User: The target is an SH3 domain-containing protein from Actinacidiphila.
Target sequence: MRLAATAATLGAAALIAGLGTVSAQAATTSVVTPNACENFTHPNNSSATYLTNTGTKNMYSGAESSCGVTGYLNPGNIFDAYCWHGNAAGQEWIYGLNSSTGKAGWVYAPSIVKVSGTLNPCNG
Starting antibody Fv: VH: EVQLQQSGAEIVRSGASVKLSCAASGFTITTYQMHWVKQRPEQGLEWIGWILPFNGFTAYAPKFQGKATMTADTSSNTAYLQLSRLTSEDTAVYFCNGVGLSRNRRGKSYWGQGTTLTVSS VL: DVLMTQTPLSLPVSLGDQASISCRSSQSLLNDVGNSALEWYLQKPGQSPKLLIYKASNRFSGVPDRFSGSGSGTDFTLKISRVEAEDLGVYYCFQSFGQPHTFGGGTKLEIK

Predicted complex (target, then binder):
Amino acid sequence: MRLAATAATLGAAALIAGLGTVSAQAATTSVVTPNACENFTHPNNSSATYLTNTGTKNMYSGAESSCGVTGYLNPGNIFDAYCWHGNAAGQEWIYGLNSSTGKAGWVYAPSIVKVSGTLNPCNG
Amino acid sequence: EVQLQQSGAEIVRSGASVKLSCAASGFTITTYQMHWVKQRPEQGLEWIGWILPFNGFTAYAPKFQGKATMTADTSSNTAYLQLSRLTSEDTAVYFCNGVGLSRNRRGKSYWGQGTTLTVSS
Amino acid sequence: DVLMTQTPLSLPVSLGDQASISCRSSQSLLNDVGNSALEWYLQKPGQSPKLLIYKASNRFSGVPDRFSGSGSGTDFTLKISRVEAEDLGVYYCFQSFGQPHTFGGGTKLEIK
């Protein structure tokens, strides 16, 4: 998933081999989405608390599953939600603090259930 | 007014089981995490575990796994602590404590009055 | 398990004295947003514990301002600026950072 930054040649760093047909690849050969996992602004502007719906859920460094895991939200951990963000893929993600473990991060919103409070957008 | 009312003192024979209760008024226990704490005579406080009545999840301190069973009945707004295979080591005062799930009132100020359990031989 | 060590075990005072109670955790209680999951309780004889301080330094509602908490991470202090008779009892620190949650051994504040 992640490539270590090495002294790669400029041509090789952007290539994604194996895409489609040759003609489609001329149109798509240089379209390489960077593996950037941007940490969106996440002000603590909400009062909501959440629990997992089932099992343990990953907490991430950004609002998508390709980001690194920064912690876990175990069953019974109380998640203090700071704000929500809709990512480019149309998924809703929530940034907050696992108040039971002290770890902060982004959680996929459908995997958790609001118990109390109000959740506001991160850019609100 | 928020109140946790615990059941009355119990005297129970060694080897038996007992079920202690903690009835909430002034709030609904499904919005709280309910903790249990043990205090033996002339000793400090020991955390037993918590239950989330919202979904029935529990956690126990390792020392109490197999000894204690926490349950909750949302229809009676009451949390329970069952202690099994009682020995003299179980003679103690048992406290319940409610921690609100909302962030702005998450405290340990909501304590029951304690239930004294005496285990007789 | 997070070990919570309180000192002293007994603290004899005269009314009006300043009192200071120490609590040390075997690992940091500091979370990712800079708060320590450390609480102070007072248990008077025959009563349930009562919350005094949360997040290491925040007084709970209704607690007199003569009580103050300080410290972060692993080293914490509760101070009482002028001890009154109603302050006598056993003081406990408590961590809720890790499970199992744990209390300190207690400090009995008593009259000389």
């Amino acid at each position: 998933m992640r490539l270590a930054a090495t002294a790669a040649t400029l041509g090789a760093a952007a290539l994604i081999a194996g895409l489609g047909t040759v003609s489609a690849q001329a149109a798509t050969t240089s379209v390489v989405t960077p593996n950037a996992c941007e940490n969106f602004t996440h002000p603590n502007n909400s009062s909501a608390t959440y629990l997992t719906n089932t099992g343990t859920k990953n907490m991430y460094s950004g609002a998508e599953s390709s980001c690194g895991v920064t912690g876990y939200l175990n069953p019974g951990n109380i998640f203090d939600a700071y704000c929500w963000h809709g990512n480019a893929a149309g998924q809703e993600w929530i940034y907050g603090l696992n108040s039971s473990t002290g770890k902060a991060g982004w959680v996929y919103a459908p995997s958790i259930v609001k118990v109390s409070g109000t959740l506001n957008p991160c850019n609100g | 007014e928020v109140q946790l009312q615990q059941s009355g003192a119990e005297i129970v024979r060694s080897g038996a089981s007992v079920k202690l209760s903690c009835a909430a008024s002034g709030f609904t226990i499904t919005t709280y995490q309910m903790h249990w704490v043990k205090q033996r005579p002339e000793q400090g406080l020991e955390w037993i575990g918590w239950i989330l009545p919202f979904n029935g999840f529990t956690a126990y301190a390792p020392k109490f796994q197999g000894k204690a069973t926490m349950t909750a009945d949302t229809s009676s707004n009451t949390a329970y602590l069952q202690l099994s295979r009682l020995t003299s080591e179980d003679t103690a005062v048992y406290f319940c404590n409610g921690v609100g799930l909302s962030r702005n009132r998450r405290g340990k100020s909501y304590w029951g009055q304690g239930t004294t359990l005496t285990v007789s031989s | 398990d997070v070990l919570m060590t309180q000192t002293p075990l007994s603290l004899p005072v005269s009314l009006g004295d300043q009192a200071s109670i120490s609590c040390r955790s075997s690992q940091s209680l500091l979370n990712d947003v800079g708060n320590s999951a450390l609480e102070w309780y007072l248990q008077k004889p025959g009563q349930s514990p009562k919350l005094l301080i949360y997040k290491a330094s925040n007084r709970f509602s209704g607690v007199p301002d003569r009580f103050s908490g300080s410290g972060s991470g692993t080293d914490f202090t509760l101070k009482i600026s002028r001890v009154e008779a109603e302050d006598l009892g056993v003081y406990y620190c408590f961590q809720s950072f890790g499970q199992p949650h744990t209390f300190g051994g207690g400090t009995k504040l008593e009259i000389k």

Advisor: All structures and binding effects here are model predictions, so experiments might show something different.

User: Numbering runs sequentially along each chain, with H: for heavy, L: for light and no prefix for the target. The first variant combines H:F54W and L:D32E. H:F54 in CDR-H2 rests against L51 and V115, while L:D32 in CDR-L1 contacts K103 and hydrogen-bonds to the backbone of G102 and A104. Tell me whether predicted binding is better or worse than at the start.

Advisor: Worse, so the starting design stays. The variant cannot be placed reliably, leaving its contacts unknown. Either larger side chain might crowd its site, but their effects cannot be separated.

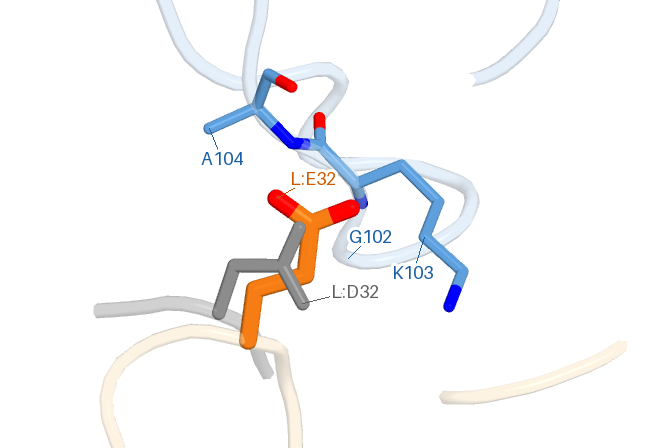
L:D32E is overlaid on the earlier pose, with the old side chain gray, the new one orange and target G102, K103 and A104 blue. In every panel, a dashed line is a polar contact in that particular model; some don't hold up in repeat predictions, and the text doesn't count them.

User: In CDR-H2, H:L52 touches target L51 and G76, and H:F57 lies against P75 and G76. Would H:L52Q with H:F57L bind any differently?

Advisor: Yes, far more weakly in the prediction, and both changes are dropped. No dependable pose emerges. Adding a polar amide near target L51 or removing the ring beside P75 could each spoil nonpolar packing.

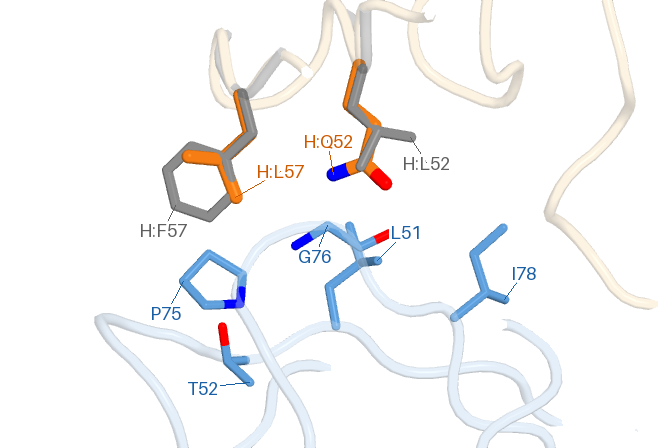
H:L52Q and H:F57L are overlaid on the earlier pose near target L51, P75, G76 and I78.

User: L:S36 in CDR-L1 has no consistent target contact. True or false: L:S36N would cost some binding.

Advisor: False; predicted binding is retained, though without a gain the change is not kept. Asparagine also makes no lasting contact, which may explain the tolerance. Elsewhere, H:L52 loses touch with target L51.

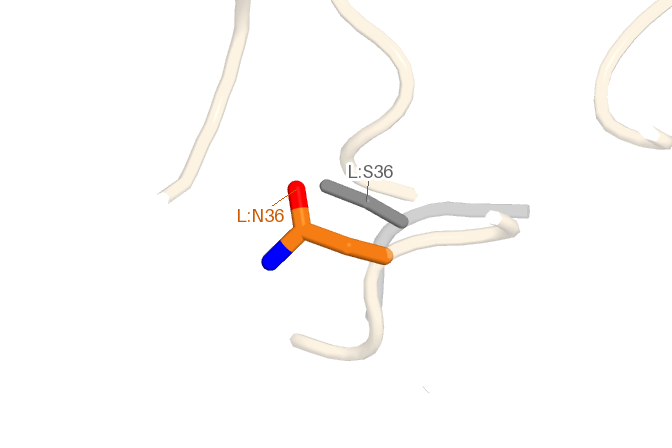
L:S36N is shown with no target residue close enough to draw.

User: With H:L52V, which shortens the leucine touching target L51 and G76, is binding tightened or loosened?

Advisor: Tightened, by the look of the prediction, making this the best design so far. Valine only grazes those residues, while L:D32 gains packing against G102. A smaller side chain may let the rest of the interface settle more comfortably.

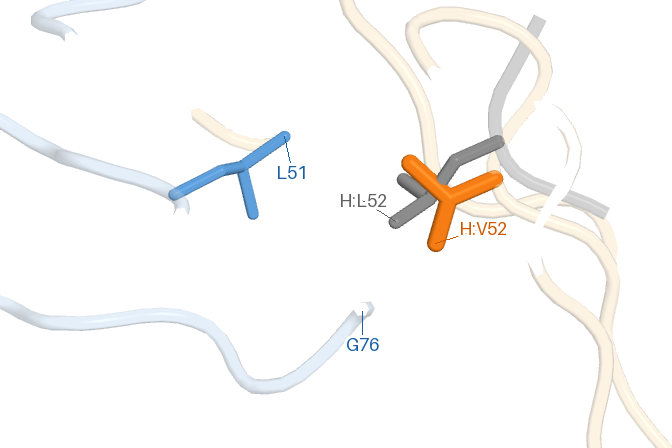
H:L52V is shown beside target L51 and G76.

User: H:Q33 in CDR-H1 leans on I78, and H:F54 on target L51 and V115. Does adding H:Q33E and H:F54L strengthen or weaken the complex?

Advisor: It weakens the modelled complex, so neither is kept. The pose shifts, glutamate finds no stable contact, and leucine reaches V115 but not L51. A charge near nonpolar I78, the loss of the broad aromatic ring, or both could be responsible.

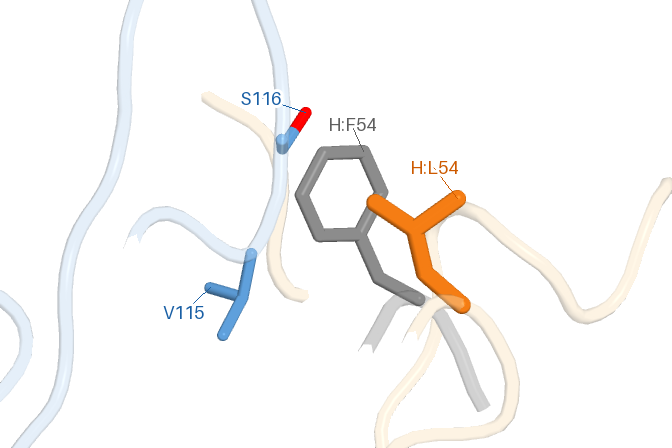
H:F54L is shown near target V115 and S116, with the old binder overlaid on the new pose.

User: H:R103 in CDR-H3 hydrogen-bonds to N44 and the backbone of S46 and A81, and touches S47 and D80. Would H:R103K bind any differently from the best design so far?

Advisor: No, essentially no differently in the prediction, so arginine stays. Lysine preserves those contacts and adds packing against T49 and A81, suggesting that either positive hydrogen-bond donor suits this site. Nearby, H:R105 takes over the D80 salt bridge from H:R106, touches I78 and hydrogen-bonds to S99.

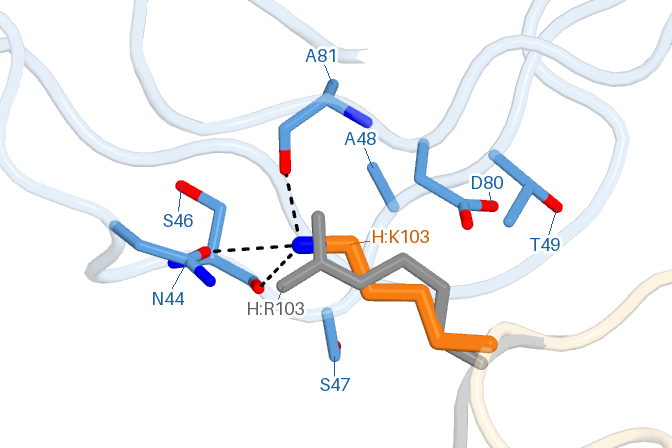
H:R103K is shown among target N44, S46, S47, T49, D80 and A81.

User: L:N31 in CDR-L1 sits against G102. True or false: L:N31I would cost some binding.

Advisor: True, predicted binding drops, and asparagine stays. Isoleucine touches T101 instead, and the antibody adopts a different pose. A branched, nonpolar side chain may suit this polar target loop less well than an amide.

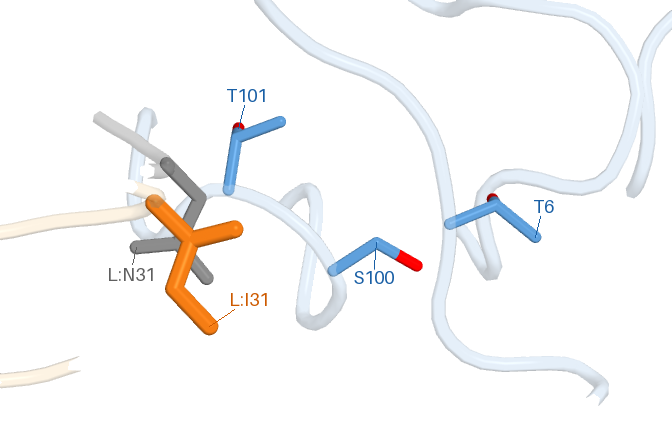
L:N31I is shown near target T6, S100 and T101, with the old binder overlaid on the new pose.

User: H:V52 just brushes target L51 and G76. With H:V52T, is binding tightened or loosened?

Advisor: Seemingly neither, as modelled, so valine remains. Threonine makes the same faint contacts, while H:Q33 gains a hydrogen bond to the G76 backbone and H:F57 loses its G76 contact. Threonine resembles valine in shape, so compactness may matter more here than polarity.

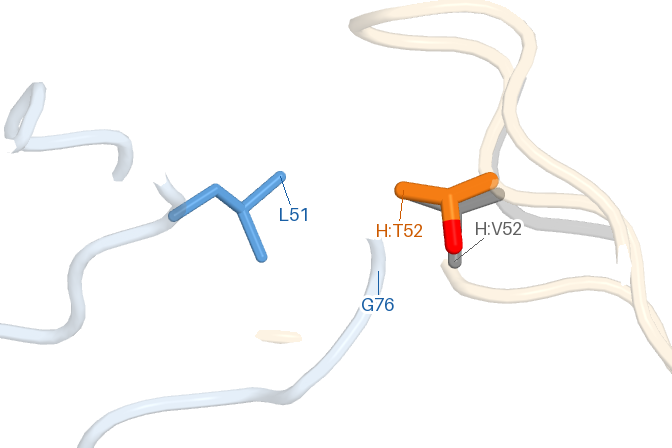
H:V52T is shown beside target L51 and G76.

User: L:N31 touches G102, and L:D32 lies along G102 to A104, hydrogen-bonding to their backbone. Does L:N31Q with L:D32Y strengthen or weaken the complex?

Advisor: It does neither in the prediction, and the pair is not kept. Glutamine touches T101 and tyrosine K103, without the old hydrogen bonds. As the pose shifts, H:W50 trades G76 for target L51 and N53, H:V52 reaches V115, and H:F57 leaves P75 and G76. The new packing may offset the losses.

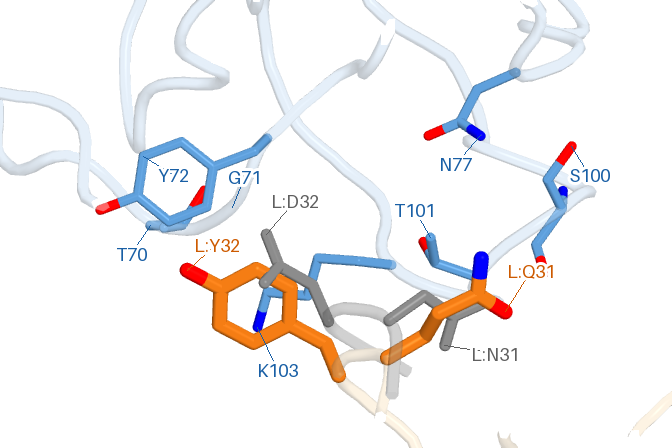
L:N31Q and L:D32Y are shown with target Y72, N77, T101 and K103, with the old binder overlaid on the new pose.

User: L:F97 in CDR-L3 skims S100, T101 and G102. Tell me whether L:F97N binds better or worse than the best design so far.

Advisor: Better, by prediction, so it is carried forward with H:L52V. Asparagine touches the same residues just as lightly, so the contacts do not explain the gain. A small polar group may simply suit the edge of this polar loop better than a bulky ring.

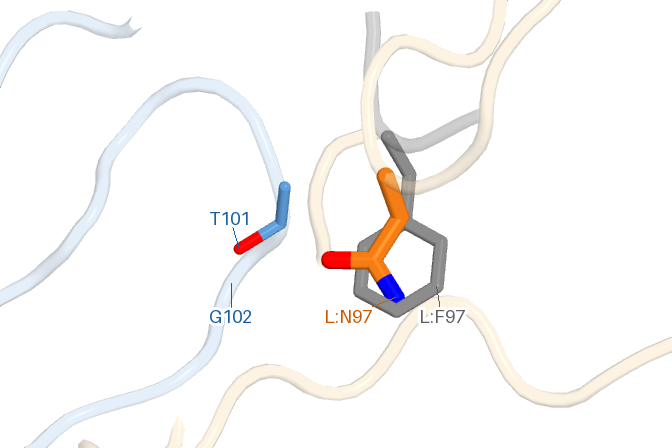
L:F97N is shown near target T101 and G102.

User: In CDR-H3, H:L101 meets I78 and V115, and its backbone hydrogen-bonds to T49. H:R103 bonds to N44, S46 and A81. True or false: H:L101V with H:R103Q would cost some binding.

Advisor: True, predicted binding falls, and both are dropped. In a shifted pose, valine keeps T49 and I78 but misses V115, while glutamine touches S47 and D80 without arginine's hydrogen bonds. H:F57 also trades G76 for N53. Shorter reach and lost positive charge near D80 are both plausible causes.

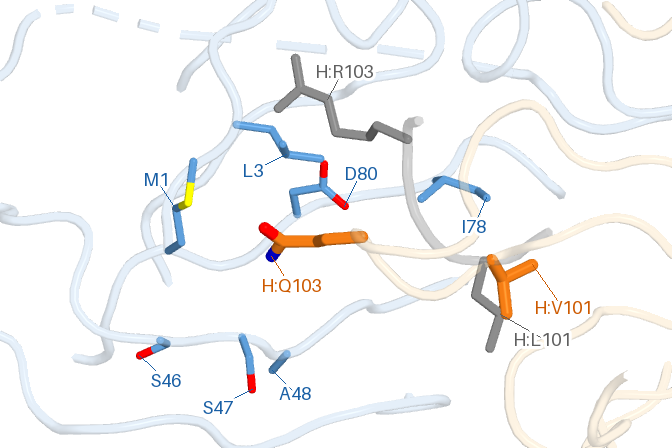
H:L101V and H:R103Q are shown near target S46, S47, I78 and D80, with the old binder overlaid on the new pose.

User: H:N55 in CDR-H2 scarcely reaches target L51 and T52, and L:S96 in CDR-L3 grazes S99 and S100. With H:N55I and L:S96Y, is binding tightened or loosened?

Advisor: Neither, the prediction suggests, so they are not kept. Isoleucine settles against target L51, N53 and P75, while tyrosine stays peripheral. However, H:F54 loses L51 and H:F57 exchanges G76 for N53, so packing seems merely redistributed.

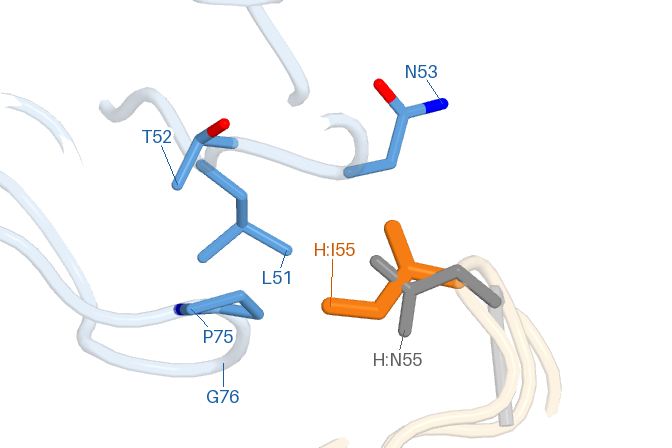
H:N55I is shown near target L51, N53 and P75, with the old binder overlaid on the new pose.

User: H:R103 still bonds to N44, S46 and A81 and touches S47, T49 and D80, while L:S36 has no regular partner. Does combining H:R103K and L:S36N strengthen or weaken the complex?

Advisor: It strengthens the predicted complex, and both join the best design so far. The pose shifts, but lysine keeps arginine's contacts and asparagine gains no lasting one, so the contacts offer no clear explanation. Each change was neutral alone, before L:F97N was present, so the gain may depend on their pairing or on that background.

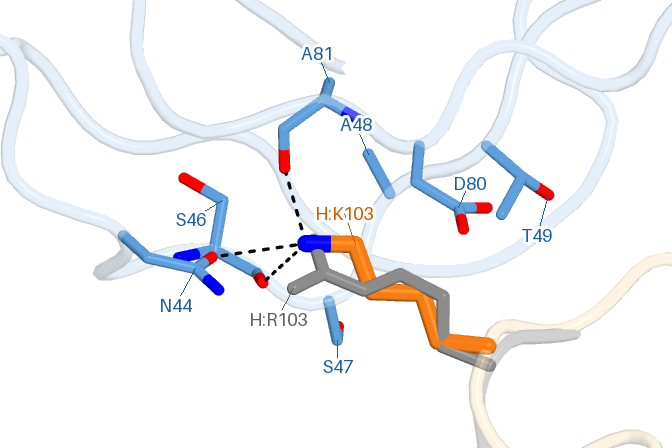
H:R103K is shown with target N44, S46, S47, T49, D80 and A81.

User: H:F57 lies against P75 and G76. Would H:F57Y make the antibody bind any differently?

Advisor: No, computed binding is about equal, and phenylalanine stays. Tyrosine keeps that packing and adds hydrogen bonds to the backbone of N53 and T54. These may only repay the cost of displacing water from the polar groups.

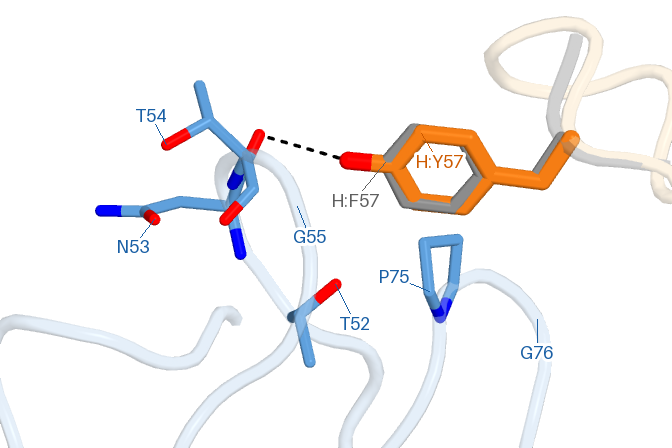
H:F57Y is shown near target N53, T54, P75 and G76.

User: Which design is best overall, and what does this target want from a binder?

Advisor: The best carries H:L52V, H:R103K, L:S36N and L:F97N. It has a confidently modelled interface and is predicted to bind far better than the start.
Final sequence: VH: EVQLQQSGAEIVRSGASVKLSCAASGFTITTYQMHWVKQRPEQGLEWIGWIVPFNGFTAYAPKFQGKATMTADTSSNTAYLQLSRLTSEDTAVYFCNGVGLSKNRRGKSYWGQGTTLTVSS VL: DVLMTQTPLSLPVSLGDQASISCRSSQSLLNDVGNNALEWYLQKPGQSPKLLIYKASNRFSGVPDRFSGSGSGTDFTLKISRVEAEDLGVYYCFQSNGQPHTFGGGTKLEIK

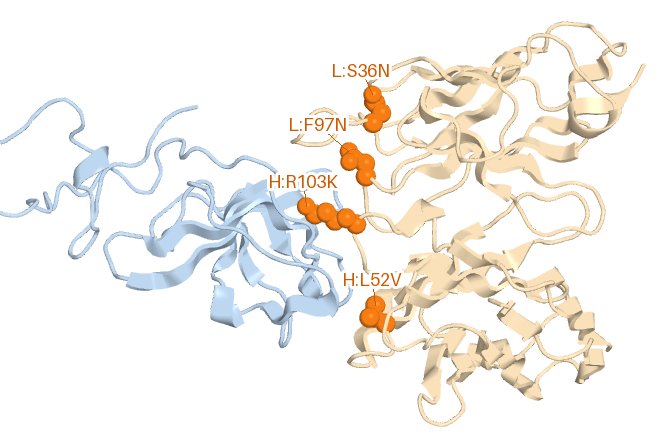
The whole final complex is shown with the target pale blue, the binder pale orange and the changed side chains as orange spheres.

The predictions favor aromatic packing from CDR-H2, with H:W50 against G76 and S100, H:F54 against V113 and V115, and phenylalanine or tyrosine at H:57 against P75 and G76. Compact valine or threonine suits H:52. In CDR-H3, they favor leucine at H:101 spanning I78 and V115, a positive donor at H:103 for N44, S46 and A81, and H:R105 pairing with D80.

On the light chain, L:N31 and L:D32 hold the stretch from G102 to A104, L:V33 covers Y82 and target L97, and asparagine is preferred to phenylalanine at L:97. H:Q33 and L:Q99 add hydrogen bonds to G76 and N77, respectively.

The predictions argue against L:N31I and against several pairs whose individual effects are unresolved: H:F54W with L:D32E, H:Q33E with H:F54L, H:L101V with H:R103Q, and especially H:L52Q with H:F57L.